Engineer: What surface of the target does this nanobody cover?

Analyst: A mostly helical patch on an anti-sigma factor antagonist from Kitasatospora, with nonpolar side chains flanked by polar and charged ones. The structures and every effect discussed here come from a computer model of the complex, not from measurement.

Engineer: The target sequence is MIDDEAFTVTVYDSDAGPVLACAGDLDLDTAPQLAAALEHALAARPAVLHIDLNDVDFISSSGLNVLLHARMDSEGAGCALWLTRPSQAATHLLEITGAGKVFTVTAELPAVR

The starting nanobody is QVQLVESGGGLVRTGGSLRLSCAASGSGSRILLAKWYRQAPGLQREWIATIFVLDGTEYASSVEGRFTGSRENEETVYLYLNNLEPEDTAVYYCEVLLQGEEPSYWGQGTQVTVSS

This is the structural model for those sequences.
């Protein structure tokens, strides 16, 4: 496949709040797309916001930084931030940095509405 | 129970430099993210810089190229303020997210005053 620059964030409503479904590589060039989507979603002050990482095969330090930024912003918005379905690579990055403990991580995606 | 201490502010001439420090000493936890803000009298608090656990940094356009953030160690970050101008006069605050599930923490602020 040659589509190496296709990164998407798709927003859905679910039984447990909005879901940002990410697909593609999360790196320096694509992290701003996720950052913008998070800023928009958090402005609505949802009780819970899910970031679905199932289709994110690669995550760089820039990607982690966006997630950490959102974690701090979610606190100010009164929003619980959940990471759903992170890949092995994403899980490993969270573990080696010690960042995994500031997120709620789950293997299950809430039902789409 | 964690206390953040901002320090390094002071009076400086236009064109001068300062190094601000934000320390969560005694926490035992790594700073995952530190945000620097400033607030001038009568204005809203303004975000100016973010320093991440993996050496990433971001800056507001108003300070980019003049201010530089860095990590000293797991519990301390710096903000270097260069080429200071009178409009940089403000109280500078640090907010940190520490490794763990605790809320983020704020310090009391450090005053920076830039004279003509």

Numbering runs sequentially along each chain, with no antibody scheme. The starting design is the first baseline. What does the binder mutant F52L/E95D/S104G do?

Analyst: Binder F52 rests against target N65 and H69, E95 against target M72, and S104 hydrogen-bonds to target E75. Predicted binding is weaker, and the model finds no reliable placement. Trimming three contacting side chains at once may remove too much support.

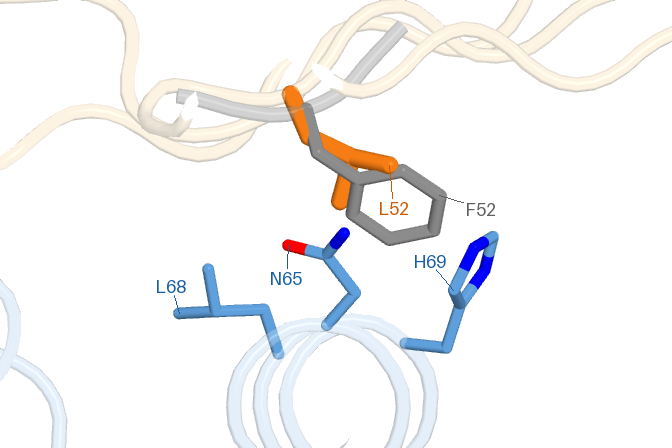
F52L near target N65, L68 and H69, with the old side chain gray, the new one orange and target residues blue. Here and below, any dashes link polar atoms that lie close in one sampled model; the text counts only contacts that most of the models share.

Engineer: And L33M/D55E?

Analyst: In the binder, L33 lies on target L68, H69 and M72, while D55 has no consistent partner. Computed binding goes up sharply, making this the baseline. M33 keeps the same neighbors, while E55 hydrogen-bonds to target S61 and, through a backbone bond, N65. Glutamate's extra reach plausibly helps, though methionine may contribute too.

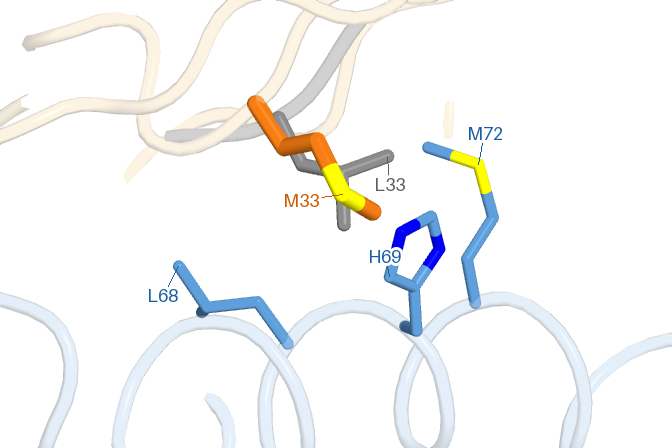
L33M beside target L68, H69 and M72.

Engineer: How about E55D/E102P/P103E?

Analyst: Binder E55 makes those bonds, E102 forms a salt bridge with target R71, and P103 grazes target E75. The mutant is strongly disfavored by the calculation. D55 keeps its hydrogen bonds but loses the snug contact with S61, P102 swaps the bridge for a backbone bond, and E103 brings negative charge near E75. Repulsion and looser packing may both cost.

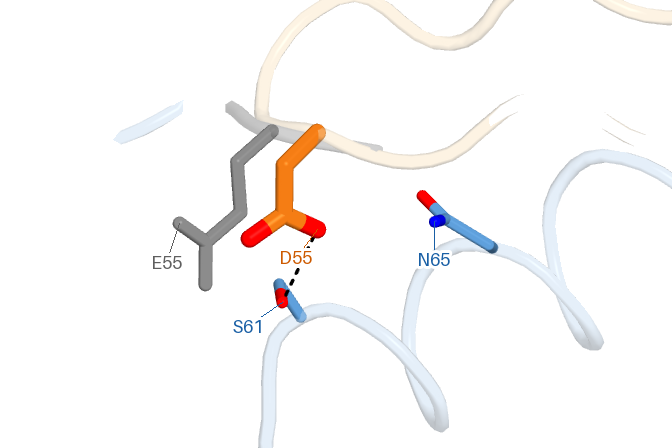
E55D with target S61 and N65.

Engineer: What happens with V53L/P103R?

Analyst: Binder V53 just brushes target L64, L68 and T97, and P103 brushes E75. This comes out far behind in the prediction. L53 skims only T97, R103 forms no salt bridge with E75, and binder E58 loses its hydrogen bond to target H69. Either substitution could be disturbing its loop.

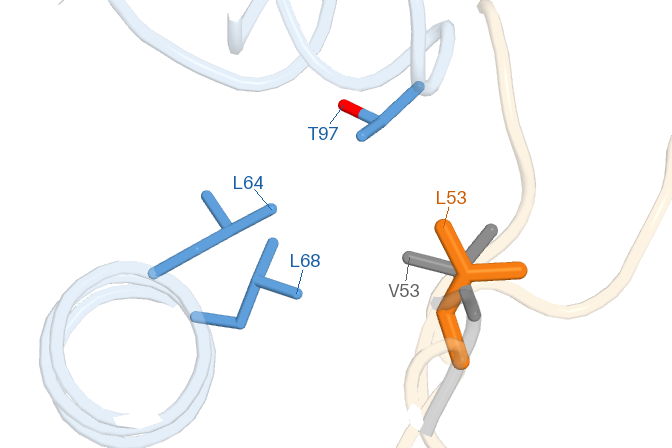
V53L near target L64, L68 and T97.

Engineer: What about E55L/E58N?

Analyst: These binder glutamates bond to the target, E55 to S61 and N65, E58 to H69. Predicted binding is much weaker, with no dependable arrangement of the pair. Leucine's side chain cannot hydrogen-bond and asparagine is shorter and neutral, so two polar anchors may be gone.

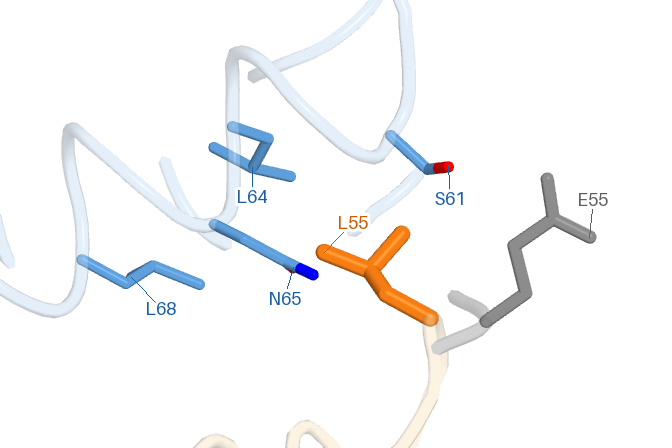
E55L among target S61, L64, N65 and L68.

Engineer: How does R30L/M33L fare?

Analyst: Binder R30 hydrogen-bonds to the backbone of target I96 and T97, and M33 covers L68, H69 and M72. Computed binding goes down. L30 merely skims T97 and G98, L33 loses H69, and binder S104 loses a bond to E75. Arginine's hydrogen bonds and methionine's flexible reach could both matter.

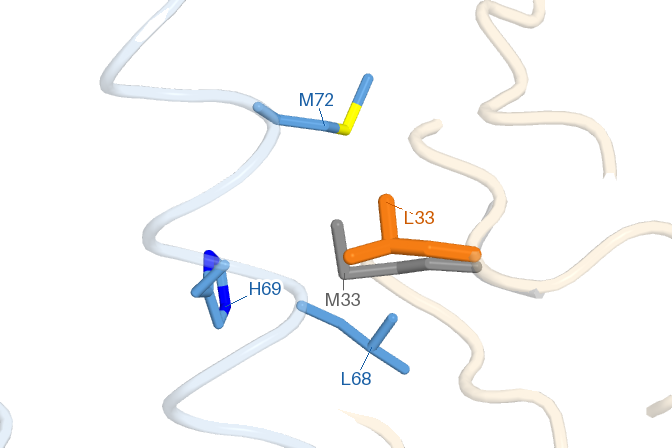
M33L against target L68, H69 and M72.

Engineer: Take V53T/G56Y/S104I.

Analyst: Binder V53 lightly meets target L64, L68 and T97, G56 lightly meets N65, and S104 bonds to E75. The calculation disfavors this heavily and settles on no clear complex. A ring replacing glycine might crowd the loop, and isoleucine lacks serine's hydroxyl, but the effects cannot be separated.

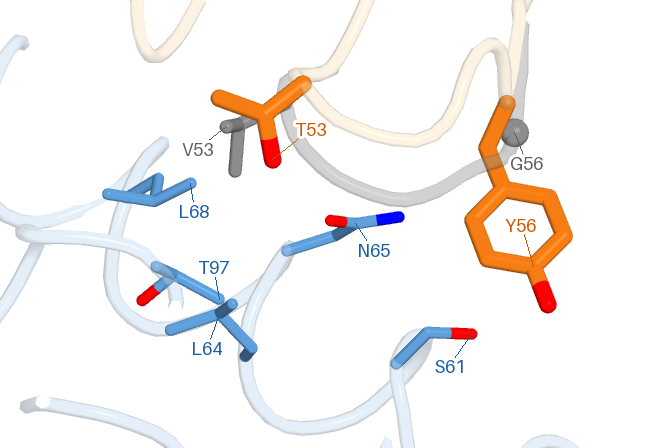
G56Y and V53T laid onto the earlier design's pose, with target S61, L64, N65, L68 and T97.

Engineer: And L32V/G56F?

Analyst: Binder L32 nestles among target L68, A99 and V102, while G56 is at the fringe of N65. Predicted binding is far weaker, again without a trustworthy placement. Valine may underfill that nonpolar patch, and an aromatic ring at 56 is once more a suspect.

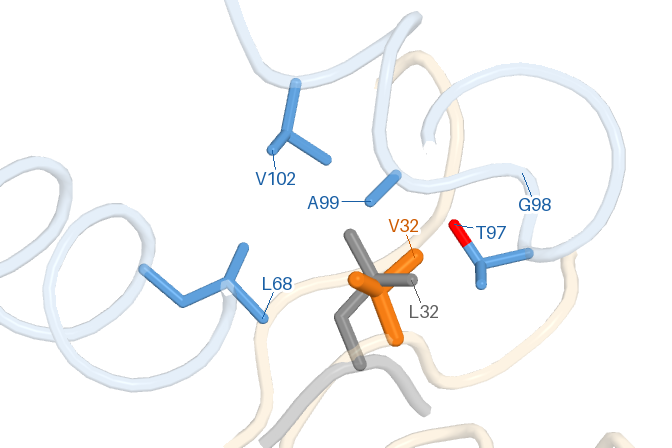
L32V near target L68, T97, G98, A99 and V102.

Engineer: What does V53I/E95L/E102P give?

Analyst: Binder V53 has only glancing contacts, E95 lies against target M72, and E102 pairs with R71. The mutant comes out ahead in the prediction and becomes the baseline. I53 sits firmly on target T97, L95 offers M72 a nonpolar partner, and P102 just brushes E75. Better packing probably helps, and the E102 salt bridge appears dispensable.

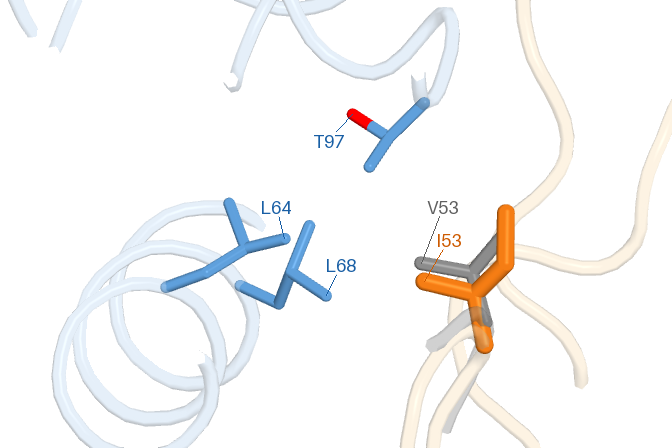
V53I beside target L64, L68 and T97.

Engineer: How about T57V/G100Q?

Analyst: Binder T57 has no lasting target contact, and G100 only grazes target V102. Computed binding goes up, so both substitutions join the baseline. Neither gains a partner, although binder L97 now leans on target M72. The contacts don't really explain the gain; an effect on loop shape is possible.

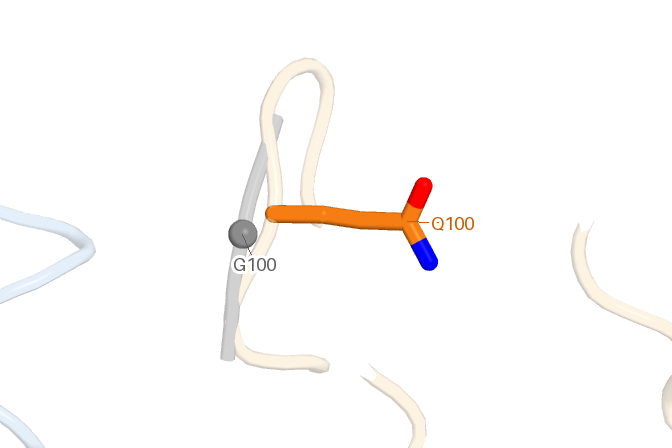
G100Q, with no target residue close enough to be drawn.

Engineer: What happens with T50Q/Q99Y?

Analyst: Binder T50 skims target H69, and Q99 lies against target G98, hydrogen-bonding to its backbone. Predicted binding is much weaker, and the complex has no reliable geometry. Tyrosine may fit poorly against that target loop, or the longer glutamine may crowd H69.

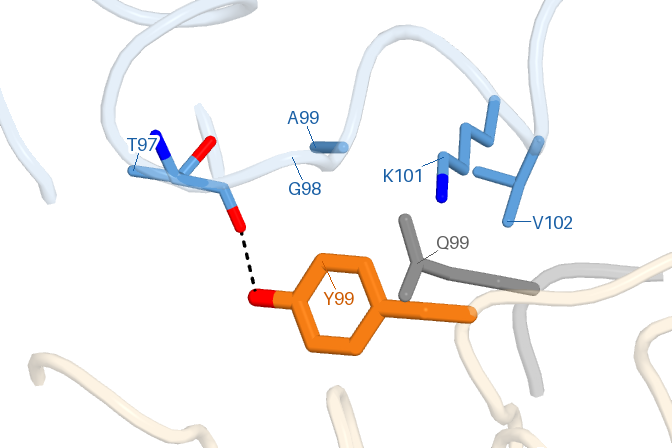
Q99Y near target T97, G98, A99, K101 and V102.

Engineer: And M33I/E55N/Q99T?

Analyst: Binder M33 spans target L68, H69 and M72, E55 holds S61 and N65, and Q99 bonds to G98. This is disfavored by the calculation. I33 keeps its neighbors, but N55 loses steady contact and T99 loses the hydrogen bond. Binder E101 also gives up a salt bridge to target R71. The shorter polar side chains probably fail to reach.

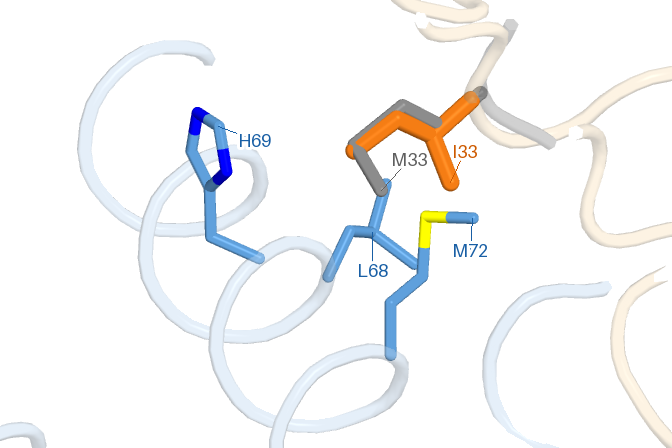
M33I with target L68, H69 and M72.

Engineer: What about G56E/L95R?

Analyst: Binder G56 is on the edge of target N65, and L95 rests on M72. Computed binding is about the same, and the baseline stands. E56 bonds to target S61 and N65 while E55 lets go of them, which looks like an exchange of roles. R95 retains M72 and adds a salt bridge to E75, without net benefit to the mutant.

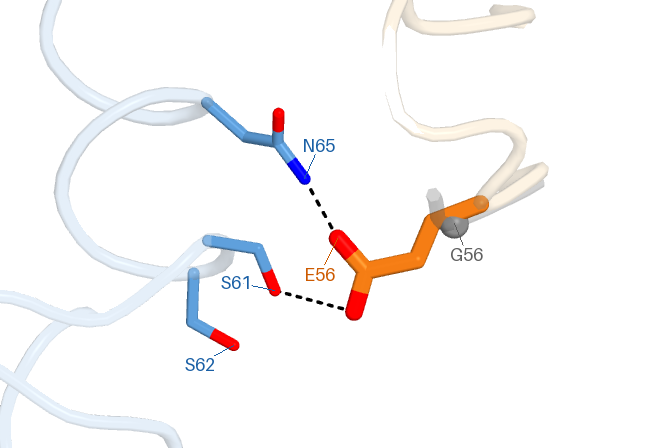
G56E beside target S61, S62 and N65.

Engineer: How does F52N/E58K do?

Analyst: Binder F52 covers target N65 and H69, and E58 bonds to H69. It comes out far behind in the prediction. N52 hydrogen-bonds to N65, but K58 has no steady partner, and binder R30, L32 and I53 each lose a contact. New polar bonds apparently cannot make up for the lost ring and acid.

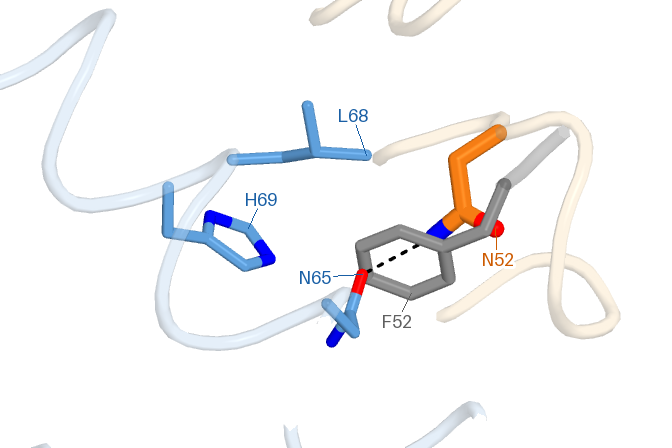
F52N near target N65, L68 and H69.

Engineer: Consider I53V/L54T/S104E.

Analyst: Binder I53 sits on target T97, L54 on S61, L64 and T97, and S104 bonds to E75. Computed binding goes down. V53 still meets T97, but T54 trades it for N65, and binder E55 loses S61. E104 lies against M72 and E75 without the hydrogen bond. Reduced nonpolar bulk and neighboring acids are both plausible costs.

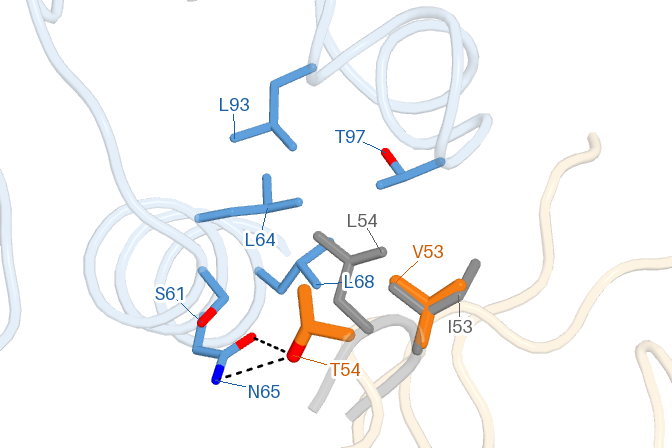
L54T and I53V among target S61, L64, N65, L68, L93 and T97.

Engineer: And V96A/P103L?

Analyst: Binder V96 skims target M72, and P103 rests on R71 and E75. Predicted binding is essentially unchanged, so the baseline stays. A96 still skims M72, L103 keeps only E75, and binder L97 shifts toward target V102. This edge seems to accommodate some nonpolar rearrangement.

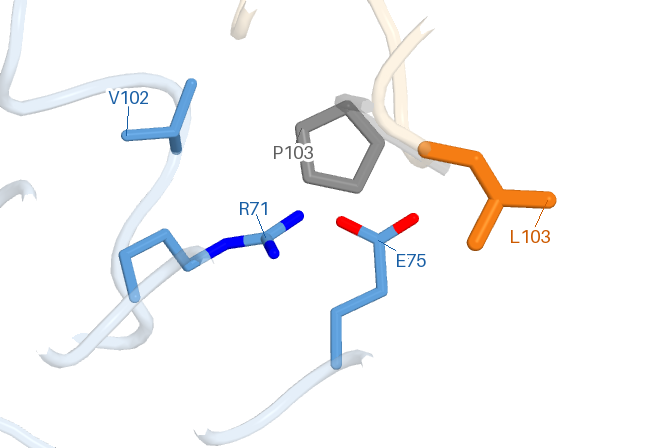
P103L near target R71, E75 and V102.

Engineer: What does E58R/L98F do?

Analyst: Binder E58 bonds to target H69, and L98 grazes V102. The calculation strongly disfavors the pair. R58 has no stable contact, F98 still only grazes V102, and the I53 contact with T97 and the E101 bridge to R71 disappear. Together with the lysine mutant, this suggests that positive charge suits position 58 poorly, though neither substitution stands alone.

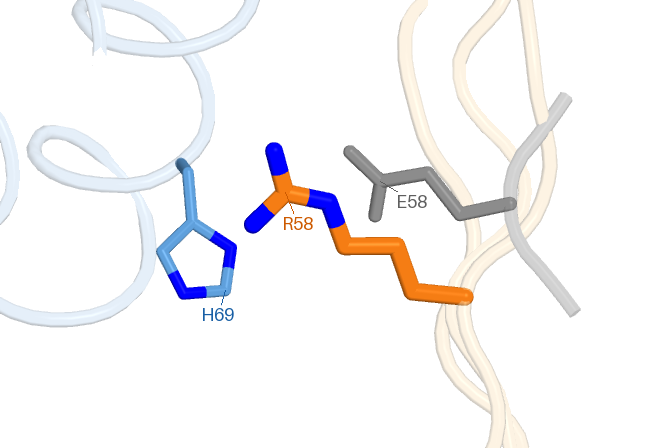
E58R beside target H69.

Engineer: How about L32T/V96T/S104G?

Analyst: Binder L32 fills the space by target L68, A99 and V102, V96 brushes M72, and S104 bonds to E75. Computed binding goes down steeply. T32 bonds to N65 and meets L68 and H69, leaving A99 and V102, while T96 and G104 have no steady partners. Binder R30, I53 and L54 lose contacts too, suggesting that the binder shifts without its leucine anchor.

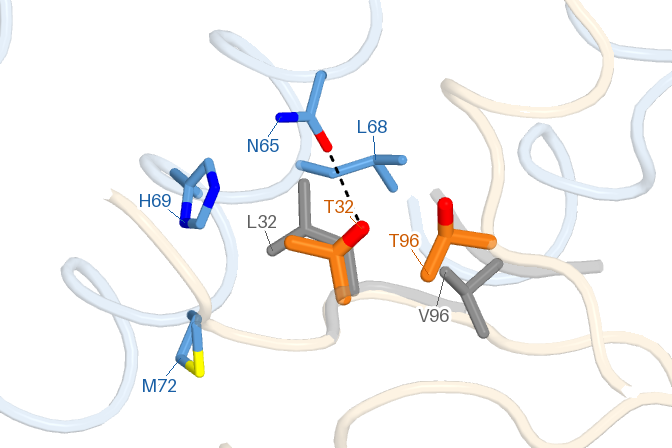
L32T and V96T, with the old binder laid onto the new pose, near target N65, L68, H69 and M72.

Engineer: And F52Y/P103E?

Analyst: Binder F52 lies across target N65 and H69, and P103 across R71 and E75. Predicted binding is weaker. Y52 keeps only N65, binder E58 loses H69, and E103 again puts an acid near E75. The added hydroxyl may disturb the fit at H69, and charge repulsion may add to the cost.

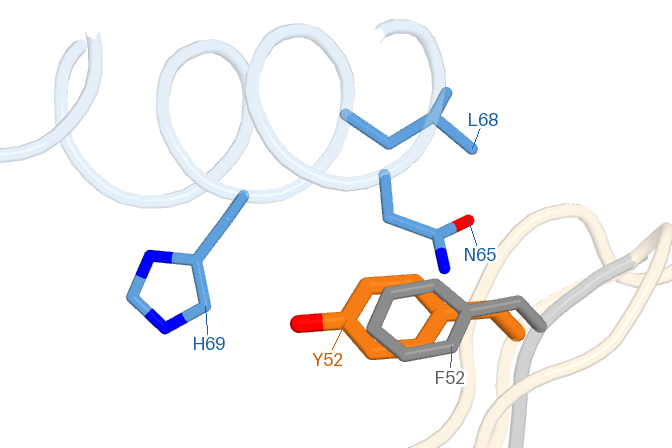
F52Y with target N65, L68 and H69.

Engineer: Which design is best overall?

Analyst: The one carrying L33M/V53I/D55E/T57V/E95L/G100Q/E102P. It has a confidently modelled interface, and its predicted binding is far stronger than the start's.

Its sequence is QVQLVESGGGLVRTGGSLRLSCAASGSGSRILMAKWYRQAPGLQREWIATIFILEGVEYASSVEGRFTGSRENEETVYLYLNNLEPEDTAVYYCLVLLQQEPPSYWGQGTQVTVSS

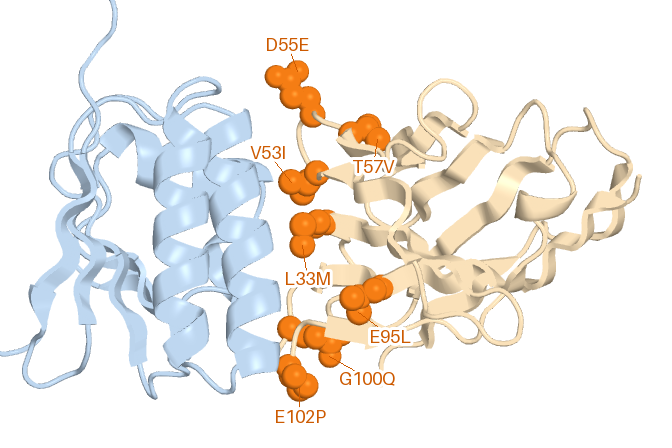
The final complex, target pale blue and binder pale orange, with side chains that differ from the start as orange spheres.

Engineer: What does this target want from a binder?

Analyst: The predictions favor a nonpolar center, although substitutions always come in groups, so individual preferences are inferences. Binder L32, M33, L95 and L97 cover the patch around target L68, M72 and V102. F52 lies over target N65 and H69, and I53 and L54 cover the T97 side. Arginine at 95 also appears tolerated.

Around that center, the predictions favor polar side chains with the right reach: binder E55 for target S61 and N65, E58 for H69, R30 and Q99 for the backbone of T97 and G98, and S104 for E75. They disfavor mutants that shrink L32 or L54, replace F52, shorten E55, put aromatic rings at 56 or positive charge at 58, or bring acids at 103 or 104 toward target E75.